# Antibody substitutions at a nucleotidyl transferase interface

The target was a bacterial polymerase nucleotidyl transferase domain-containing protein.

Target sequence: MIHMEKKHWKIVQSILSQYPYTFYAFGSRVKGTEKRFSELDLCFMEPIPGNVQAHIDEDFEESDLPFKVDIMNWNLIAPDFKKLIKKDLILIQKRKDGGSF

Starting antibody Fv, numbered sequentially along each chain: VH: EVQLVQSGAEVKKPGSSVKVSCKASGGNFRDYVISWVRQAPGQGLEWMGVIIPLFGRTNYAQKFQGRVTITADESTSTAYMELSSLRSEDTAVYYCARNDGGLVTDGFAYWGQGTLVTVSS VL: NFMLTQPHSVSESPGKTVTISCTRSSGDVGDYFFQWYQQRPGSAPTTVIYEDDKRPSGVPDRFSGSIDSSSNSASLTISGLKTEDEADYYCQSADNWTEIVVFGGGTKLTVL

Folding the sequences together gives this model.
Amino acid sequence: MIHMEKKHWKIVQSILSQYPYTFYAFGSRVKGTEKRFSELDLCFMEPIPGNVQAHIDEDFEESDLPFKVDIMNWNLIAPDFKKLIKKDLILIQKRKDGGSF
Amino acid sequence: EVQLVQSGAEVKKPGSSVKVSCKASGGNFRDYVISWVRQAPGQGLEWMGVIIPLFGRTNYAQKFQGRVTITADESTSTAYMELSSLRSEDTAVYYCARNDGGLVTDGFAYWGQGTLVTVSS
Amino acid sequence: NFMLTQPHSVSESPGKTVTISCTRSSGDVGDYFFQWYQQRPGSAPTTVIYEDDKRPSGVPDRFSGSIDSSSNSASLTISGLKTEDEADYYCQSADNWTEIVVFGGGTKLTVL
């Protein structure tokens, strides 16, 4: 249960679906503690090329979303922060073409 | 290949409790959002509540608040619904149902087979 | 809290088209997703429409869903009716802010 409006969720889906990677959500919108304009926090665990992540970031920045989307590489997150958010991860998109088992 | 298999039918007396199990297979249990829905004989579907197993977070329909407890055991991939202070009006088929990905909007992609609970004196 | 209102029953002949309505009591219908379930006697419900107008794999394209802002309702349309479509149909919506789910009262479809 990720707290956002339907129209905003459609924008998020339309952007992420262009990229065949697994994404998780965490943070206030997952916990139900968000404020009106709270960012959407996402992370990925598989290697995504830096230029591809930059395209994803640009797509969100150019979108009509009234909040920021912050996308983190799980492998670059500080260990203490990983411990804090690990239990809050929700799968929001699974990699296309069944690349995982 | 996702399956939800529920425990068998039960006959209960008024004032007692019932606990129905729902074992999930296929996919990763941590990714499931599991709801419980009941249907009295000849009646419509009635949502009771939901659990997000990853967090143990629950939310209940107001009608059942205080009488229903939904839990999950990740190690056995099983969700449970316990309804207390049973009345004859609680006679129904109880379904578990799974939301899948998209958490904001998805309905119930998979349903258990149902568990008949009969409350009679 | 909100309610979803469906007609109690509808009927139509094989080969024809039927539309089942689902009216939301409050809030704009366009701000919420709607699902539709089919339930045959003695069986668990199955999804025929999700996210307003999408069909799960295996559901024939003669099943379609739509949203009408002017009547504040969602609709399930079944074209080319077959006798196997005779069932109870439920609409469902949710409020993701309060994490509450609501079902409509159900519609019995008879195929004459």
């Amino acid at each position: 249960m990720i707290h956002m409006e339907k129209k905003h969720w459609k924008i998020v889906q339309s952007i992420l679906s262009q990229y065949p990677y697994t994404f998780y959500a965490f943070g206030s919108r997952v916990k139900g503690t968000e404020k009106r304009f709270s960012e959407l926090d996402l992370c990925f665990m598989e290697p995504i090329p830096g230029n591809v992540q930059a395209h994803i970031d640009e797509d969100f920045e150019e979108s009509d979303l009234p909040f920021k989307v912050d996308i983190m590489n799980w492998n670059l997150i500080a260990p203490d922060f990983k411990k804090l958010i690990k239990k809050d991860l929700i799968l929001i998109q699974k990699r296309k073409d069944g690349g995982s088992f | 290949e996702v399956q939800l298999v529920q425990s068998g039918a039960e006959v209960k007396k008024p004032g007692s409790s019932v606990k129905v199990s729902c074992k999930a297979s296929g996919g990763n249990f941590r990714d499931y959002v599991i709801s419980w829905v009941r249907q009295a004989p000849g009646q419509g579907l009635e949502w009771m509540g939901v659990i997000i197993p990853l967090f143990g977070r629950t939310n209940y329909a107001q009608k059942f608040q205080g009488r229903v407890t939904i839990t999950a055991d990740e190690s056995t991939s099983t969700a449970y619904m316990e309804l207390s202070s049973l009345r004859s009006e609680d006679t129904a088929v109880y379904y578990c149902a799974r939301n899948d990905g998209g958490l904001v909007t998805d309905g119930f992609a998979y349903w258990g087979q149902g568990t008949l609970v009969t409350v009679s004196s | 809290n909100f309610m979803l209102t469906q007609p109690h029953s509808v009927s139509e002949s094989p080969g024809k088209t039927v539309t089942i309505s689902c009216t939301r009591s409050s809030g704009d219908v366009g701000d919420y997703f709607f699902q539709w379930y089919q339930q045959r006697p003695g069986s668990a419900p199955t999804t025929v429409i999700y996210e307003d107008d999408k069909r799960p794999s295996g559901v024939p394209d003669r099943f379609s869903g739509s949203i009408d802002s002017s009547s504040n309702s969602a609709s399930l349309t079944i074209s080319g009716l077959k006798t196997e479509d005779e069932a109870d149909y439920y609409c469902q919506s949710a409020d993701n802010w309060t994490e509450i789910v609501v079902f409509g009262g159900g519609t019995k479809l008879t195929v004459l």

All structures and binding effects described here were computed, and none was measured.

## CDR-L1 and the heavy-chain CDRs 1 and 2

The first mutant combined VL G30I and F33E. Gly30 had only grazed target Lys6, while Phe33 lay against target Lys6, Trp9 and Lys10 on a helix. The result was a predicted loss, and the starting design remained the running best. The mutant could not be placed reliably, so no new contacts explained the result. Glutamate may have been a poor replacement for a ring that covered tryptophan and the hydrocarbon stems of two lysines, although either substitution could have been responsible.

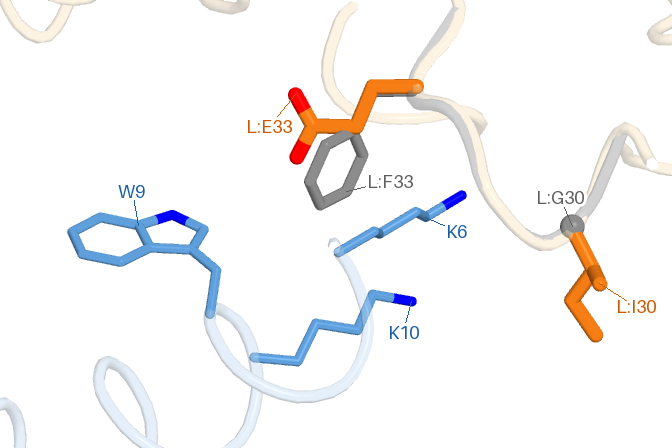
VL F33E and G30I are laid onto the earlier pose near target Lys6, Trp9 and Lys10, with old side chains gray, new ones orange and target residues blue. The close-ups each come from a single predicted structure, whose polar contacts are dashed; only those that persist from model to model count as bonds in the text.

VH D31S was paired with VL F33L, changing an aspartate that touched target Leu91 and the same helix-facing phenylalanine. This mutant underperformed in silico. Its pose was also uncertain. Leucine is hydrophobic but lacks a flat aromatic face, a possible cost that could not be separated from that of the serine.

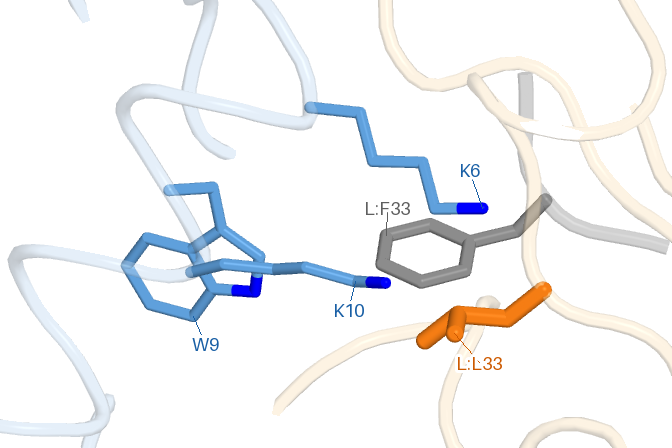
VL F33L is shown beside target Lys6, Trp9 and Lys10.

VH F55Q replaced a CDR-H2 ring that rested on target Val30, Lys87, Asp88 and Ile90. It gave a large predicted gain and became the running best. Gln55 kept only the Ile90 contact, and the pose shifted. VH Asp31 now packed against and hydrogen-bonded to target Tyr24, VH Tyr32 reached target Leu91, and VL Phe33 left target Lys10. The bulky ring may have held the antibody in a less favorable position, whereas a flexible, neutral amide suited this partly charged patch.

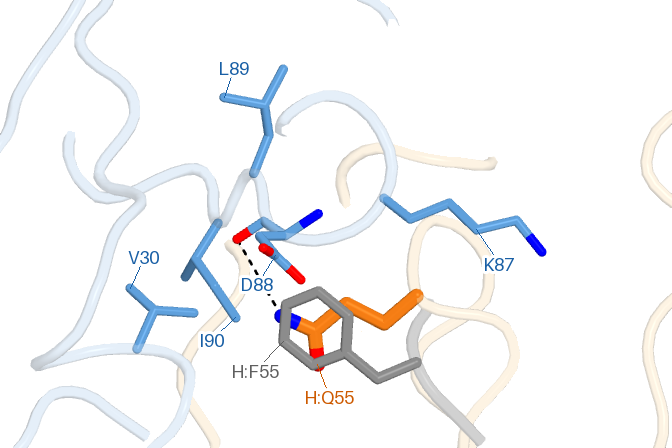
VH F55Q is shown with target Val30 and Lys87 through Ile90.

## CDR-H3 beside the target strand

VH G102V added a branched side chain to a glycine whose backbone hydrogen-bonded to that of target Leu91. The substitution was predicted to weaken binding greatly. No dependable pose emerged. Glycine needs little room and permits unusual backbone angles, so valine may have crowded or strained the loop as it then stood.

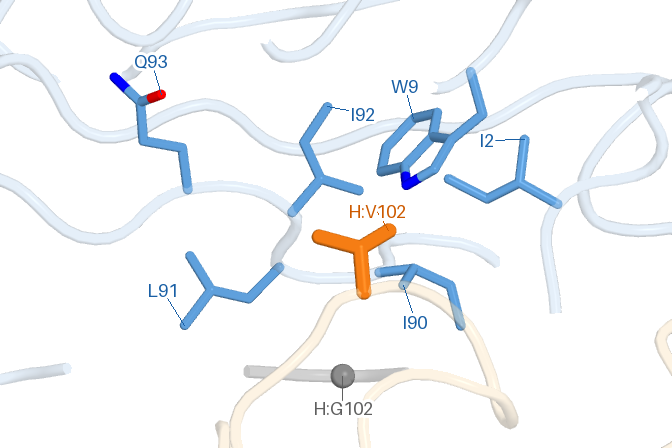
VH G102V is laid onto the earlier pose near target Ile2, Trp9 and Ile90 through Gln93.

The next mutant joined VH G102V, at the glycine bonded to target Leu91, with VL V101I, at a position with no consistent target contact. It was far inferior by the score. VH Val102 settled against target Trp9 and Ile92, VH Leu103 lost target Ile90, and VL Ile101 still made no lasting contact. The valine seemed to have changed how CDR-H3 met the strand, and the light-chain substitution offered no evident rescue.

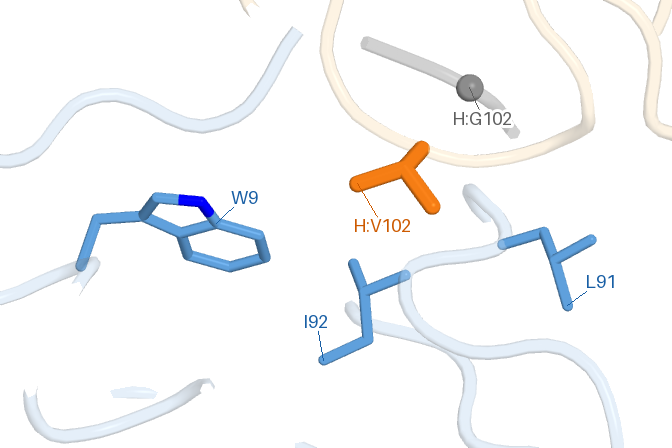
VH G102V is shown in the mutant's pose with target Trp9, Leu91 and Ile92.

VH G102V was also combined with VH L103G, which removed a neighboring side chain that touched target Met1, Ile2, Trp9 and Ile90. The pair gave a predicted loss. Val102 only brushed target Trp9 and Leu91, while Gly103 formed a backbone hydrogen bond with target Ile2. The loss was milder than with G102V alone, suggesting that an adjacent glycine relieved some crowding.

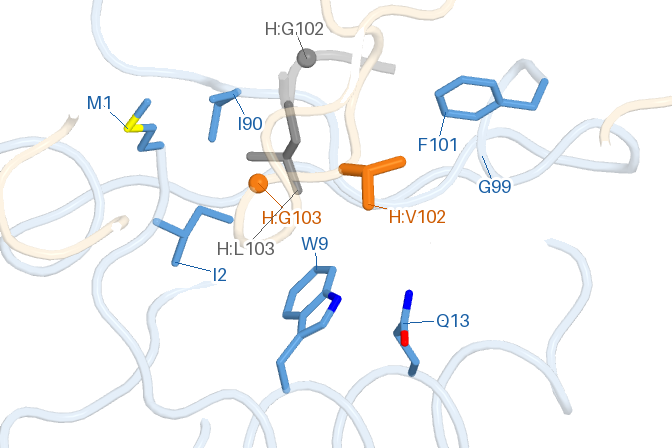
VH L103G and G102V are shown with target residues including Met1, Ile2, Trp9 and Ile90.

Another pairing put VH G102V with VH D106F, where the aspartate had made only glancing contact with target Phe101. This mutant underperformed the running best in silico. Val102 again lay on target Trp9 and Ile92, and Phe106 reached target Met1. That nonpolar contact may have offset part of the valine's cost, since this loss too was smaller than with valine alone.

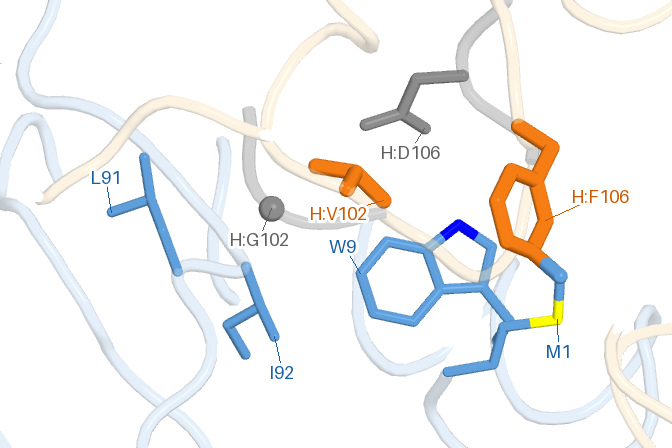
VH G102V and D106F are shown in the mutant's pose with target Met1, Trp9, Leu91 and Ile92.

VH D100T and the framework substitution VL Y50G altered two residues that both leaned on target Phe101. Together they were predicted to weaken binding. Neither replacement kept a stable target contact, and the salt bridge from VL Asp52 to target Lys10 disappeared. Lost packing around the target's C-terminus was a plausible cause, though neither substitution was tested alone.

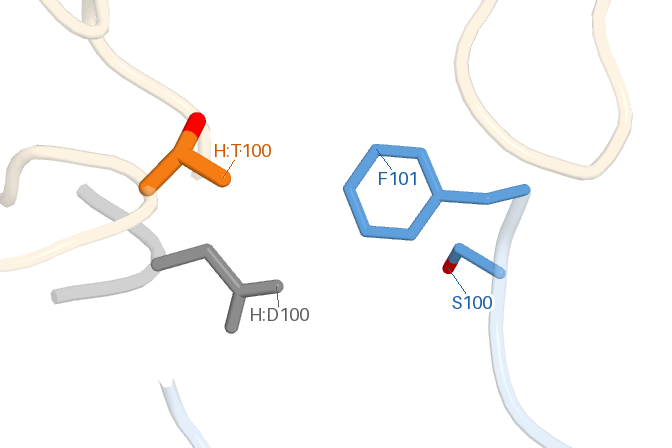
VH D100T is shown near target Ser100 and Phe101.

VH G101I and G102F enlarged two glycines, the first barely reaching target Leu91 and the second bonded to its backbone. The mutant was inferior by the score. Ile101 packed against target Leu91 and Phe102 against target Met1 and Ile90, but VH Asp31 lost target Tyr24 and VH Tyr32 lost target Leu91. The added bulk appeared to gain CDR-H3 contacts at the expense of CDR-H1.

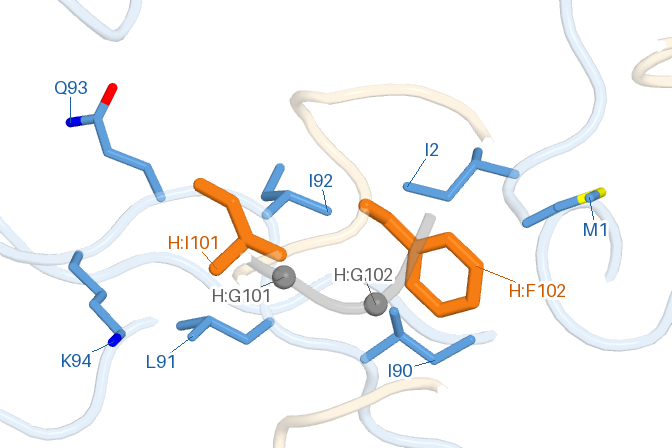
VH G101I and G102F are shown in the mutant's pose with target Met1, Ile2 and Ile90 through Lys94.

## The loops around CDR-H3

With F55Q still the only substitution carried forward, VH Q55R and D100P were tried together. Gln55 had touched target Ile90, and Asp100 target Phe101. A large predicted loss followed. Arg55 merely skimmed target Lys87, while Pro100 kept the Phe101 contact. A positive charge near lysine may have been unfavorable, or proline may have restricted the shape of CDR-H3.

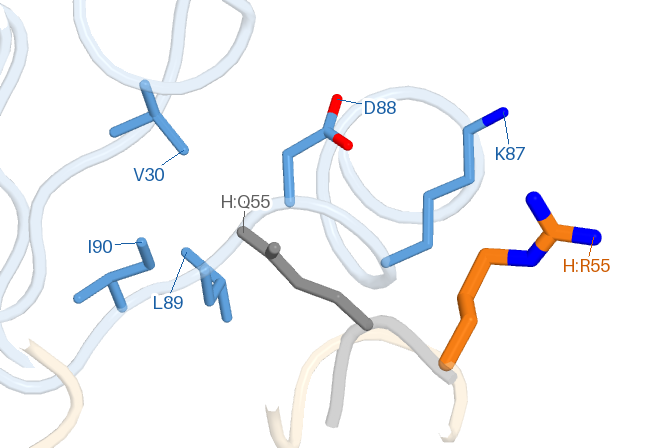
VH Q55R is shown with target Val30 and Lys87 through Ile90.

VH D31N and L54I changed the aspartate that hydrogen-bonded to target Tyr24 and touched Leu91, and the leucine resting on target Leu89. The mutant underperformed badly in silico. Asn31 only grazed target Leu89 and Leu91, and Ile54 moved to target Asp88 and Ile90. The backbone bond from VH Gly102 also switched from target Leu91 to Met1. Removing a charge and moving a side-chain branch were chemically modest changes, yet together they apparently disturbed the alignment along the strand.

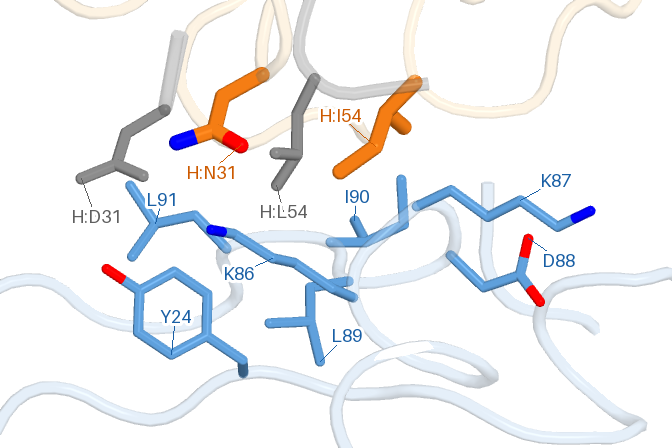
VH L54I and D31N are shown with target Tyr24 and Lys86 through Leu91.

VH Y32L replaced a ring that lay against target Leu91. It was predicted to weaken binding. Leu32 made no persistent target contact, and VL Asp52 lost its bridge to target Lys10, although CDR-H2 gained contacts. The shorter leucine probably could not fill the space that tyrosine had occupied.

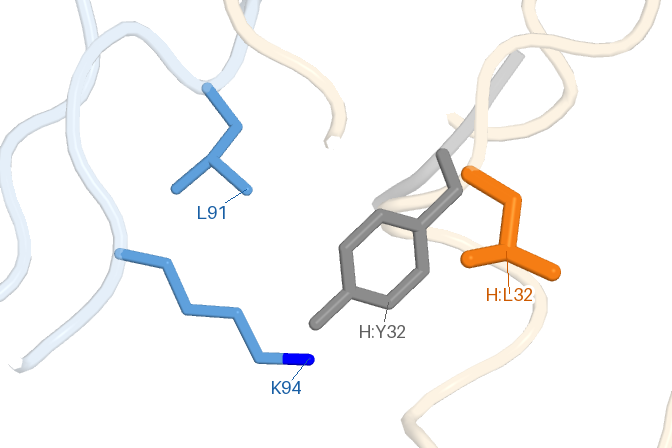
VH Y32L is shown near target Leu91 and Lys94.

In CDR-L2, VL D52A was combined with S57Q. Asp52 had formed salt bridges with target Lys6 and Lys10, while Ser57 scarcely met target Phe101. By the score, this mutant was far inferior. It had no trustworthy pose to inspect. Removing the negative charge opposite two lysines was the likelier cause, but a contribution from Gln57 could not be excluded.

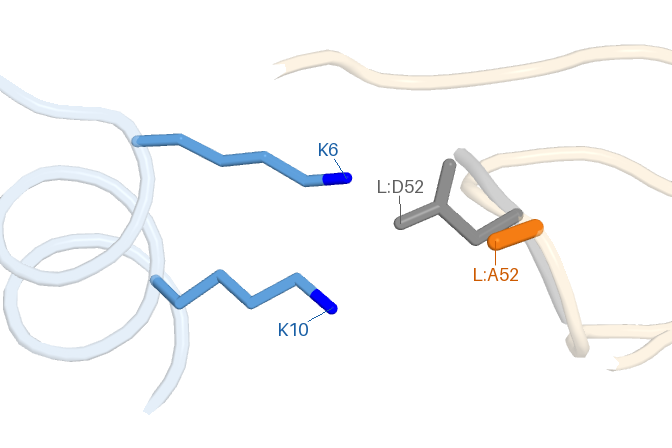
VL D52A is laid onto the earlier pose beside target Lys6 and Lys10.

## The target's N-terminal segment and adjoining helix

VH L103G and D106F were next combined, with Gly102 left in place. Leu103 had contacted target Met1, Ile2, Trp9 and Ile90, and Asp106 had just reached target Phe101. The pair was predicted to strengthen binding and became the running best. Gly103 only brushed target Met1, Ile2 and Trp9, but Phe106 packed against Met1, VH Val104 against Trp9, and VH Gln55 against target Lys87 and Asp88. Moving hydrophobic bulk from position 103 to 106 may have let the loop fit the N-terminus better, though the credit belonged to the pair.

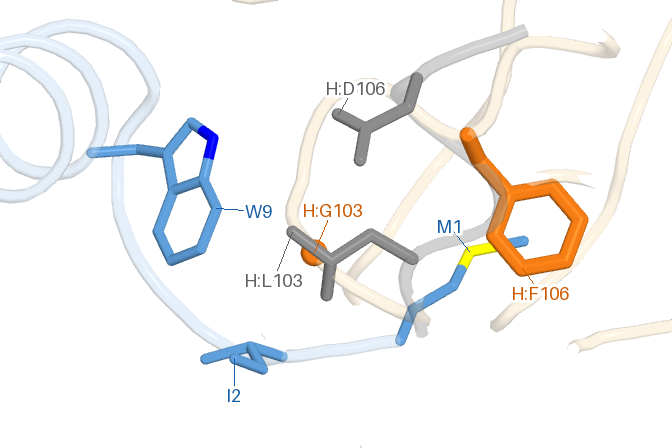
VH L103G and D106F are shown in the mutant's pose with target Met1, Ile2 and Trp9.

On that background came VH G102V and F106L. Gly102 had been making backbone hydrogen bonds with target Ile2 and Leu91, and Phe106 had rested on target Met1. The mutant outperformed the running best in silico and replaced it. Val102 kept the Leu91 bond and packed against target Met1 and Ile90, while Leu106 stayed on Met1. VH Asp100 gained a salt bridge with target Lys94, and VH Val104 reached target Met4.

Valine had appeared only in losing mutants before. Here it touched two target residues once covered by VH Leu103, suggesting that it used the vacated space. Gly103 had not been enough when position 106 was aspartate, so the fit probably depended on all three positions, and the shares of Val102 and Leu106 remained unresolved.

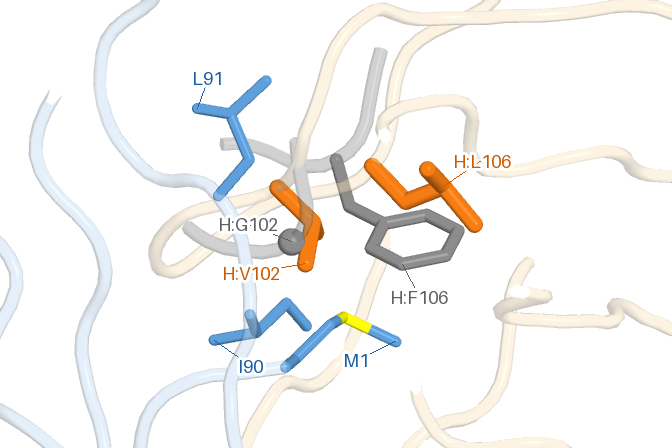
VH G102V and F106L are shown with target Met1, Ile90 and Leu91.

VL E51S shortened a glutamate that hydrogen-bonded to target Gln13. The outcome was a large predicted loss, and the substitution was not kept. Ser51 had no regular target partner. Across the interface, VH Ile52 lost target Ile90, VH Asp100 its bridge to target Lys94, and VH Val102 its contact with target Met1. Serine was probably too short to maintain a bond that helped steady the whole pose.

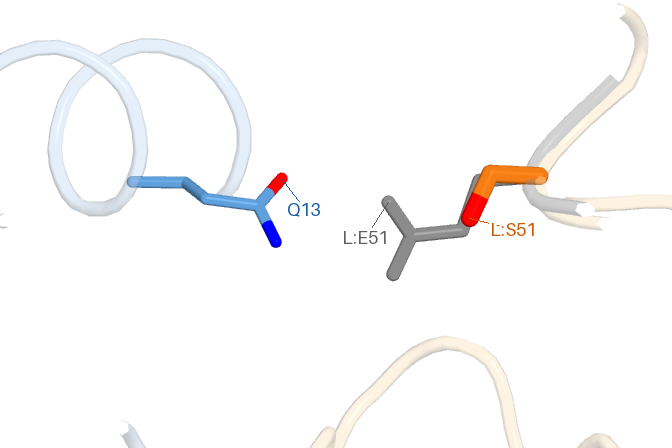
VL E51S is shown beside target Gln13.

## The interface as a whole

The overall best design carried VH F55Q, G102V, L103G and D106L, with VL unchanged. It was far superior to the start by the score, and its interface was predicted with confidence.

Its sequence: VH: EVQLVQSGAEVKKPGSSVKVSCKASGGNFRDYVISWVRQAPGQGLEWMGVIIPLQGRTNYAQKFQGRVTITADESTSTAYMELSSLRSEDTAVYYCARNDGVGVTLGFAYWGQGTLVTVSS VL: NFMLTQPHSVSESPGKTVTISCTRSSGDVGDYFFQWYQQRPGSAPTTVIYEDDKRPSGVPDRFSGSIDSSSNSASLTISGLKTEDEADYYCQSADNWTEIVVFGGGTKLTVL

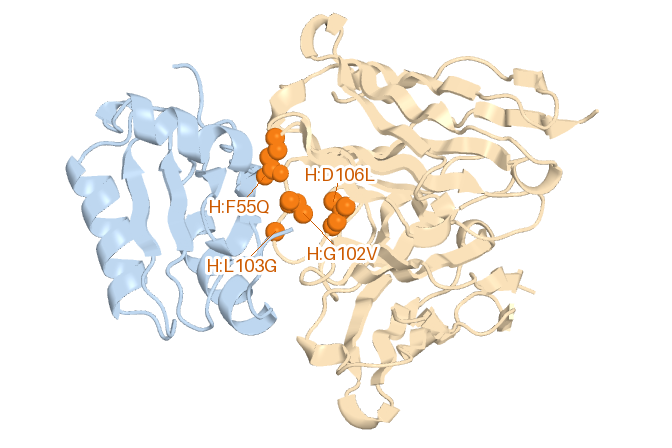
The whole final complex is shown with the target pale blue, the antibody pale orange and side chains that differ from the start as orange spheres.

The predictions favored a CDR-H3 that linked the target's strand to its N-terminus through backbone hydrogen bonds, from VH Val102 to target Leu91 and from VH Gly103 to target Ile2. Moderate hydrophobic side chains at VH 102, 104 and 106 covered target Met1, Ile2, Met4, Trp9 and Ile90. Valine at 102 was favored only alongside Gly103 and Leu106.

Around this core, they favored neutral, polar glutamine at VH 55, which ended up bonded to the backbone of target Asp88 and Leu89, and the retention of VH Leu54 and the aromatic VH Tyr32 and VL Phe33. Acidic side chains supplied polar anchors: VH Asp31 to target Tyr24, VH Asp100 to target Lys94, VL Glu51 to target Gln13 and VL Asp52 to target Lys6. Of these four, only Glu51 was tested alone.

The predictions disfavored phenylalanine at VH 55, bulk at VH 102 while Leu103 remained, and mutants that removed those acidic anchors or the rings at VH 32 and VL 33.